Client: How does a binder grip a surface where acidic side chains sit right beside exposed hydrophobic ones? My target is a bacterial rhodanese domain-containing protein, and my binder is a nanobody.

Target: MDEFGITAGEVKSRIKSGEKLFFVNLRHHQDWDLAVMKVKGALRVPDDGLDQHLAEIPRDRPIIVYSTCPGDEPSLRAVRFLQQQGWNDAHFLIGGFNKYCEAGLPVEEVGVGNTSKKLRGL

Starting nanobody: EVQLVESGGGLVQPGGSLTLSCAASGFTFSRAFMAWYRQAPGKKRELVAGVLSPRNIGYMDSVKGRFTISRDNAKNSVYLQMNSLRAEDTAVYYCAATTIAGGLKKYWGQGTLVTVSS

Consultant: It has to cover the greasy groups without stripping water from charges that then find no partner. The structures and binding effects here are presumably reasonable computed guesses, and none is a measurement. Numbering runs sequentially along each chain, with no antibody scheme.

Client: In the first round, does the nanobody's N56F mutation cost affinity?

Consultant: Yes, affinity is predicted to fall. N56 in CDR2 rests against target V36 and hydrogen-bonds to target E109 and the V110 backbone. Phenylalanine cannot make those bonds, a plausible cause, though the variant has no reliable pose to inspect.

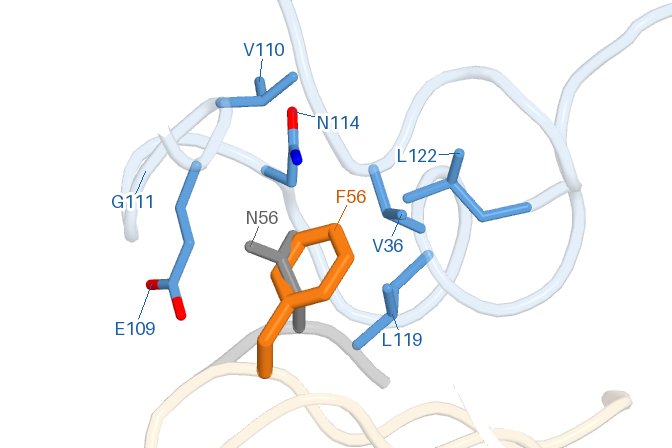
N56F near target V36, E109 and V110, with the old side chain gray, the new one orange and target residues blue. In every panel, a dashed line is a polar contact in that particular model; the text goes by what most predictions agree on, which may be fewer bonds.

Client: Which binds more tightly, L52I with L104V or the start?

Consultant: The variant is predicted to, so both mutations carry forward. In CDR2, I52 keeps target V36 and M37 but loses E109. In CDR3, V104 gives up target C101 while keeping L34, F97, N98 and its own backbone hydrogen bond to N98. These losses do not explain the gain.

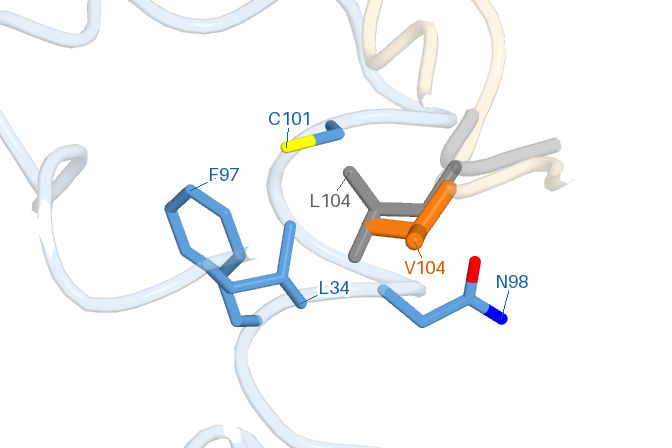
L104V beside target L34, F97, N98 and C101.

Client: What affinity change is expected for I57H with T98Y?

Consultant: A large predicted decrease. I57 in CDR2 only grazes target T115 and L119, while T98 in CDR3 hydrogen-bonds to target D33. Tyrosine may be too big to preserve that bond, but the variant's placement is uncertain and either mutation could be responsible.

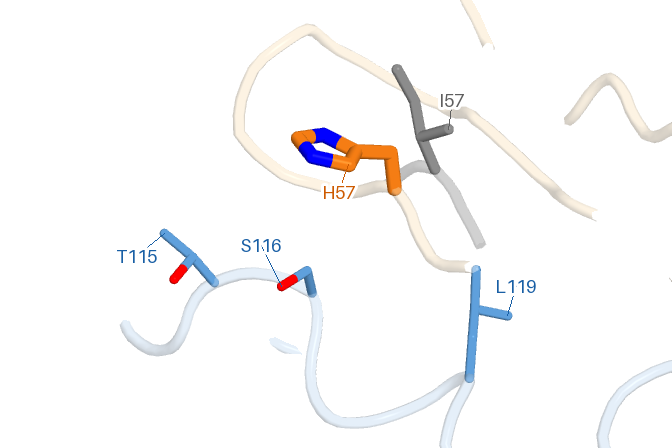
I57H near target T115, S116 and L119.

Client: Does K106N lose affinity?

Consultant: Yes, the predicted loss is large. K106 in CDR3 forms a salt bridge with target D33, and no convincing complex emerges with asparagine. Removing lysine's charge and reach probably breaks an important anchor.

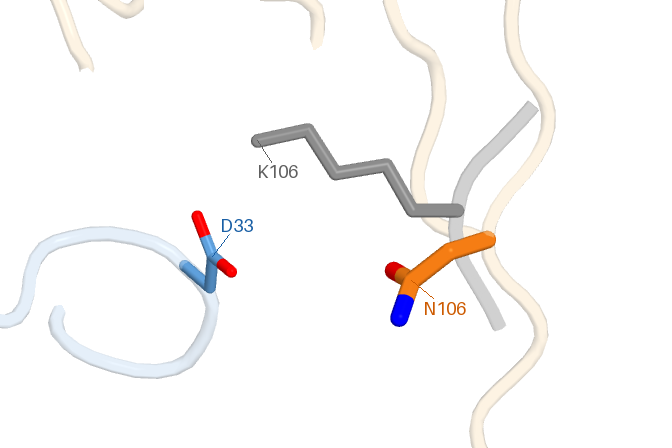
K106N beside target D33.

Client: Compare Y59F plus V104Y with the best design so far: which binds more tightly?

Consultant: The best design so far, by a wide computed margin. Y59 in CDR2 merely brushes target L119, whereas V104 nestles against target L34, F97 and N98. Tyrosine might overfill that spot, but with paired mutations and no dependable pose, this is conjecture.

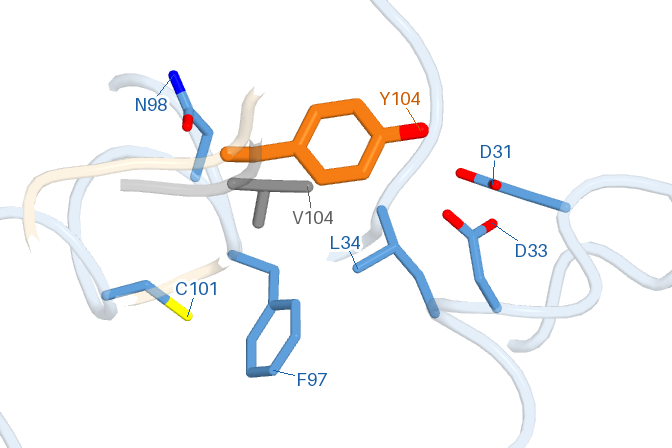
V104Y near target L34, F97, N98 and C101.

Client: What should I expect from T98R with G102K?

Consultant: A steep drop in predicted affinity. T98 bonds to target D33, and G102 in CDR3 skims target C101 and E102. The variant cannot be placed reliably. Positive charges near acids sound attractive, but these long side chains may lack room.

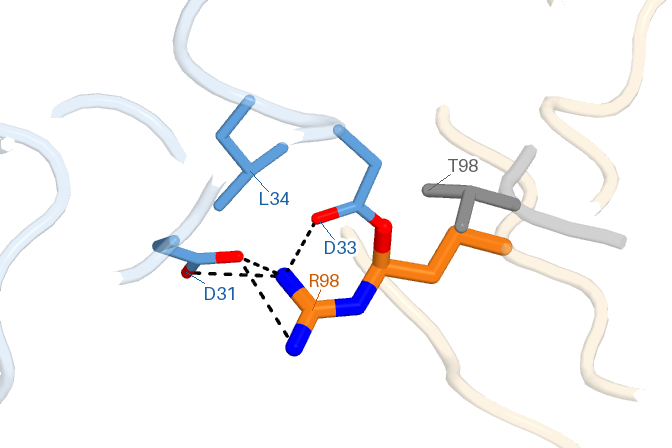
T98R near target D31, D33 and L34.

Client: Does I52Y with N56S weaken binding?

Consultant: No, predicted affinity rises, and both carry forward. Y52 keeps target V36 and M37 and also reaches E109. S56 retains asparagine's contact with target V36 and hydrogen bond to E109. A broad ring with a polar tip plausibly suits this boundary between greasy and acidic surface.

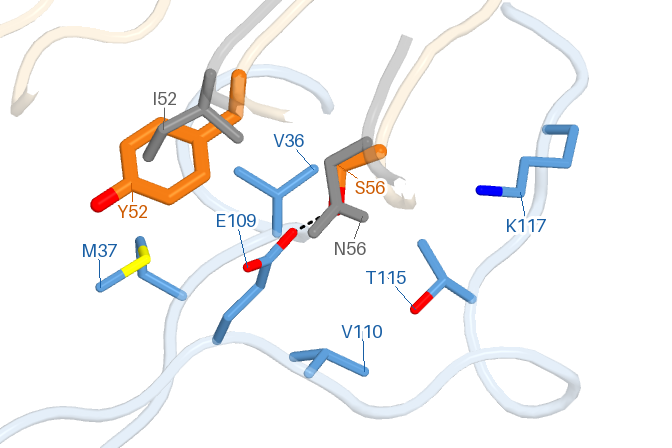
N56S and I52Y beside target V36, M37 and E109.

Client: Which holds tighter, that design or its S56N variant?

Consultant: Neither; they look equivalent in the predictions, so S56 stays. Asparagine adds a hydrogen bond to the target V110 backbone, and the pose shifts, bringing binder I100 against target C101. Since either residue serves at 56, the previous gain probably comes from I52Y.

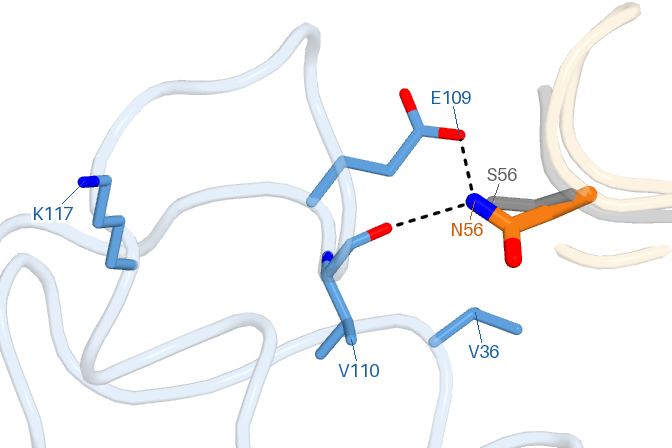
S56N beside target V36, E109 and V110.

Client: What change is expected for G50N with R55E?

Consultant: A large predicted decrease, so neither is kept. In CDR2, G50 makes no consistent contact with the target, and R55 lightly touches target E109, G111 and V112. Glutamate could repel E109, or asparagine could crowd the loop; no trustworthy pose distinguishes these ideas.

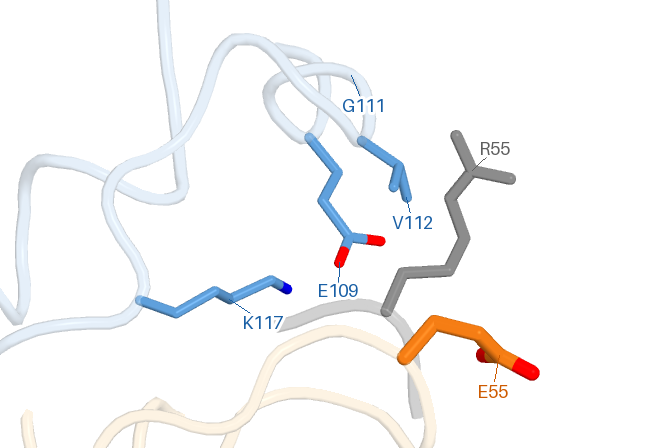
R55E laid onto the earlier design's pose, near target E109, G111 and V112.

Client: Does I100V lose affinity?

Consultant: No, it is predicted to gain affinity, so V100 joins Y52, S56 and V104 in the best design so far. This CDR3 position moves from target M37 and V107 to F97 and C101. Being one carbon smaller may let valine settle into a neighboring hydrophobic patch that fits it better.

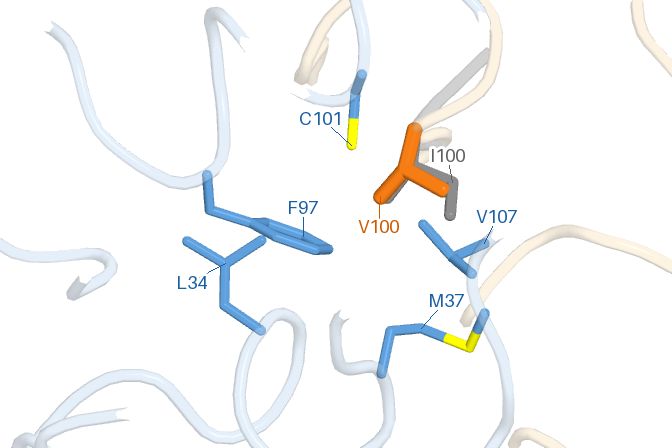
I100V among target M37, F97, C101 and V107.

Client: Which binds more tightly, S56R or that design?

Consultant: The best design so far is predicted to. Serine hydrogen-bonds to target E109; arginine keeps the target V36 contact, forms a salt bridge with E109 and bonds to the V110 backbone. These attractive contacts leave the decline unexplained, though confining a long, flexible side chain may carry a cost.

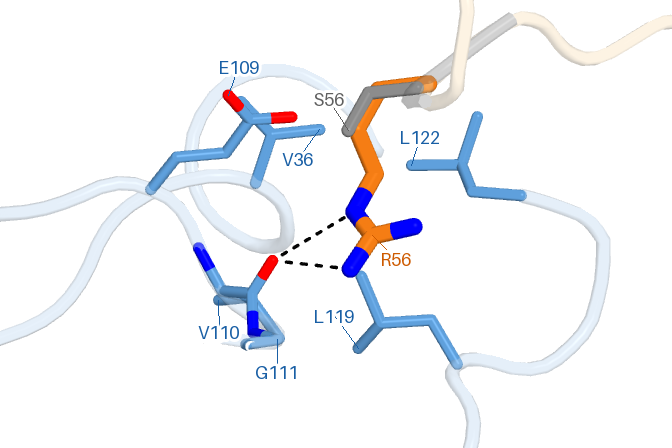
S56R beside target V36, E109 and V110.

Client: How is G102P expected to change affinity?

Consultant: Predicted affinity falls sharply. Glycine skims target C101 and E102, proline only C101. The pose shifts: binder G103 and V104 gain contacts with target C101, but V100 leaves target F97 and V104 loses its backbone bond to target N98. Proline's rigid backbone probably reshapes CDR3.

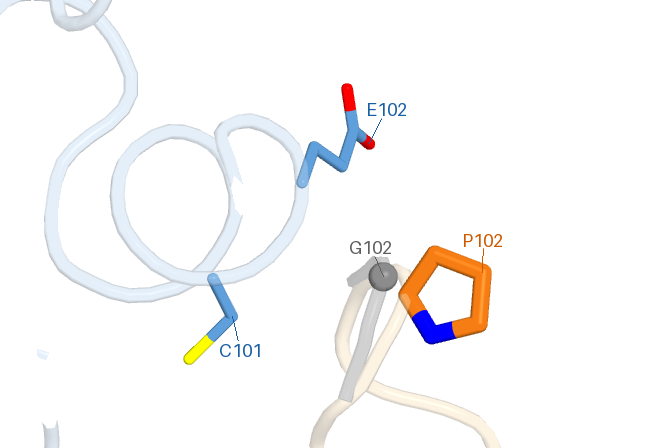
G102P near target C101 and E102.

Client: Does F33I lose affinity?

Consultant: No, predicted affinity is preserved, and F33 stays. This CDR1 ring lies against target W32, D33, V36 and L122. Isoleucine trades L122 for M37, in a shifted pose where binder R55 forms a salt bridge with target E109. An aromatic ring seems optional here.

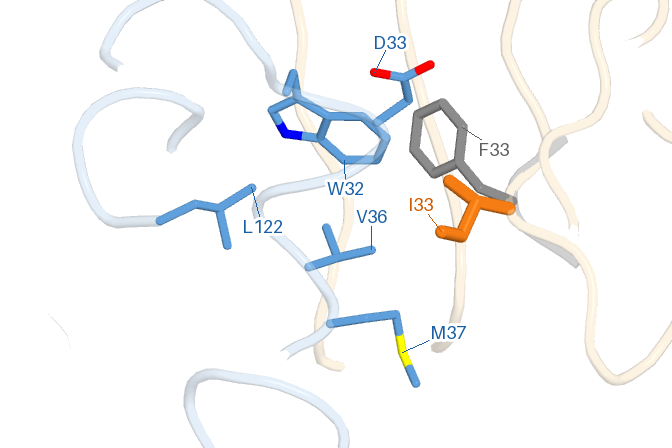
F33I among target W32, D33, V36, M37 and L122.

Client: Which binds better, F33Y with S53Q or the best design so far?

Consultant: The predictions favor the best design so far. Y33 loses target L122, and in CDR2, Q53 only rests on target E109 where serine makes a hydrogen bond. Either loss could matter. The shifted pose adds a bond from the binder's S56 backbone to target E109 and a V100 contact with target M37, apparently without compensating.

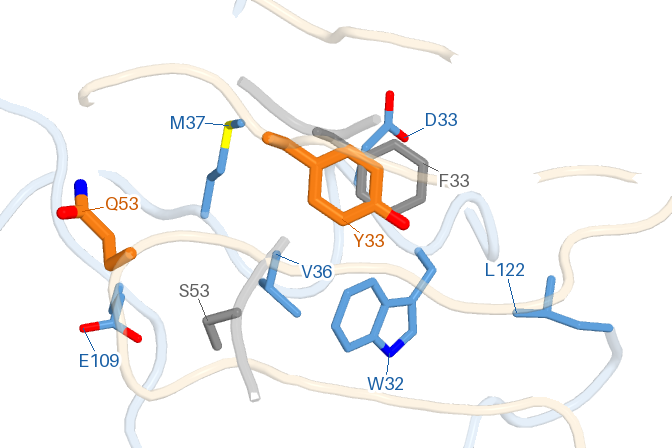
F33Y and S53Q near target W32, D33, V36 and E109.

Client: What change is expected from F33N with G50T?

Consultant: A large decrease in computed affinity. N33 keeps target V36 and bonds to the D33 backbone, but gives up W32 and L122. T50 presses on target W32, which glycine only grazes. As the pose shifts, binder Y37 bonds to target D33 and binder T98 stops packing against it. Lost hydrophobic cover is a plausible cause, though G50T may contribute.

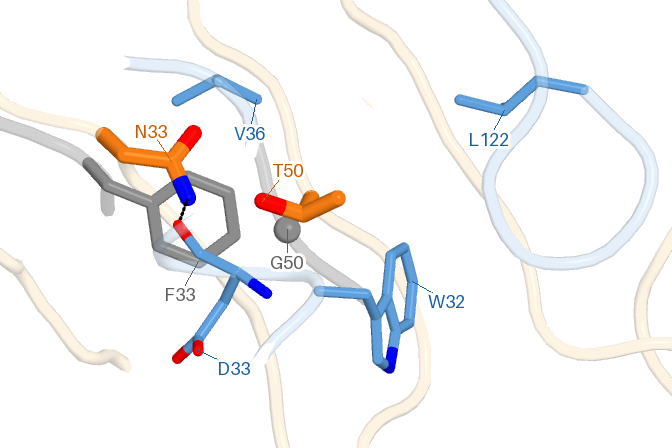
F33N and G50T near target W32, D33, V36 and L122.

Client: Does R55H with S56D cost affinity?

Consultant: Yes, a loss is predicted. Of arginine's faint contacts, H55 retains only target V112. D56 replaces serine's hydrogen bond with a negative charge close to target E109, and binder V100 slips off target F97. Repulsion is a likely contributor.

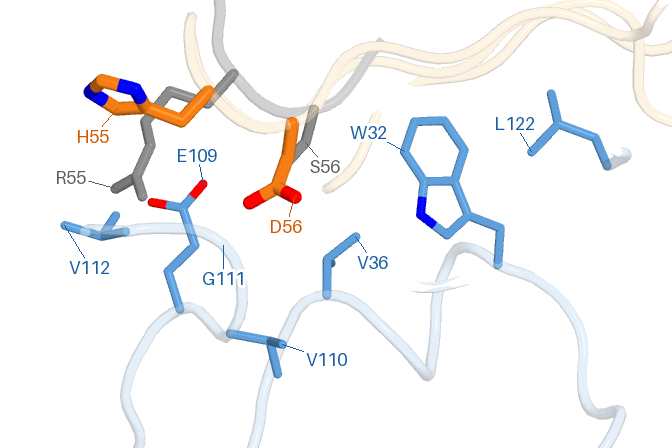
S56D and R55H near target V36, E109 and V112.

Client: Between R55K and the best design so far, which binds more tightly?

Consultant: Neither, as modelled, so R55 stays. Arginine brushes target E109 through V112, while lysine leans on V112. This peripheral position seems to accept either positive residue.

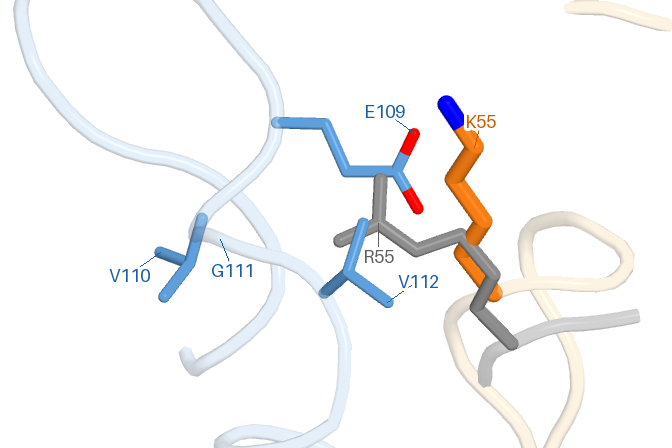
R55K beside target E109, V110, G111 and V112.

Client: What is the expected effect of F33Y with S56R?

Consultant: A large fall in predicted affinity. Y33 again loses target L122, and R56 bonds to the target A35 backbone instead of E109. S56R alone does less harm, which suggests that tyrosine's hydroxyl adds to the penalty.

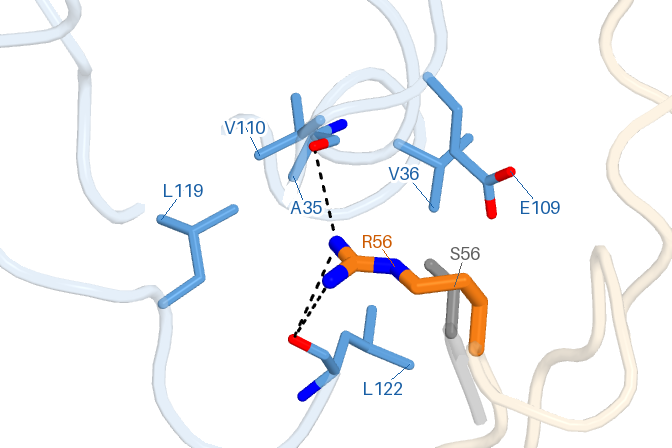
S56R near target A35, V36 and E109.

Client: Does S56Y with G103Y lose affinity?

Consultant: Yes, the computed loss is large. S56 bonds to target E109, and G103 in CDR3 lightly touches target N98, C101 and E102. Rings may crowd either spot, but the variant has no reliable pose and neither mutation is isolated.

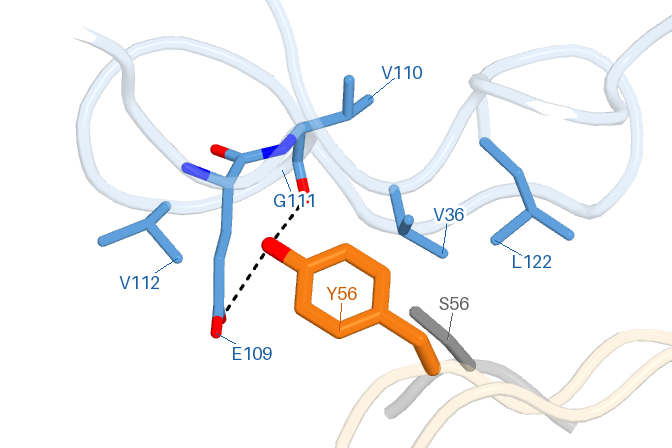
S56Y near target V36, E109 and V110.

Client: Which design ranks best overall?

Consultant: The one carrying L52Y, N56S, I100V and L104V. It is predicted to bind far better than the start, with moderate confidence in its interface.

Final nanobody: EVQLVESGGGLVQPGGSLTLSCAASGFTFSRAFMAWYRQAPGKKRELVAGVYSPRSIGYMDSVKGRFTISRDNAKNSVYLQMNSLRAEDTAVYYCAATTVAGGVKKYWGQGTLVTVSS

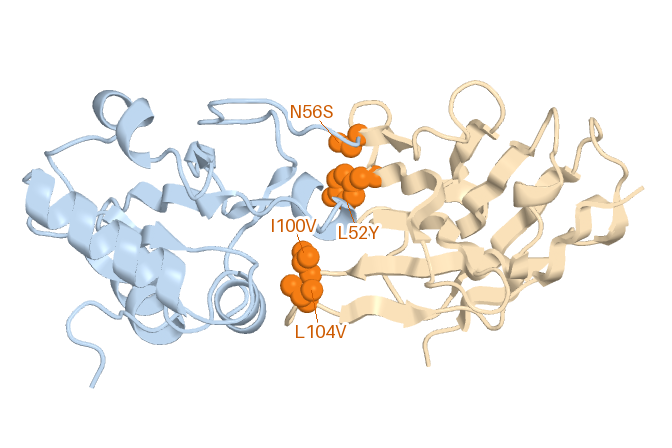
The final complex, with the target pale blue, the binder pale orange and side chains that differ from the start as orange spheres.

Client: So what does this target want from a binder?

Consultant: The predictions favor partners for its acids: binder K106 and T98 for target D33, and small hydrogen-bond donors for target E109, namely serine at 53 and serine or asparagine at 56. They favor hydrophobic cover alongside, with phenylalanine or isoleucine at 33 and framework L47 against target W32, and Y52 across target V36 and M37. Compact valines at 100 and 104 suit the patch around target F97.

They disfavor losing the binder's lysine at 106, bulky residues at 56 and proline at 102. Less certainly, since the evidence comes from paired mutations, they disfavor acids near target E109, polar groups at binder position 33, large residues at 98 and 104, and replacing the glycines at 50 and 103.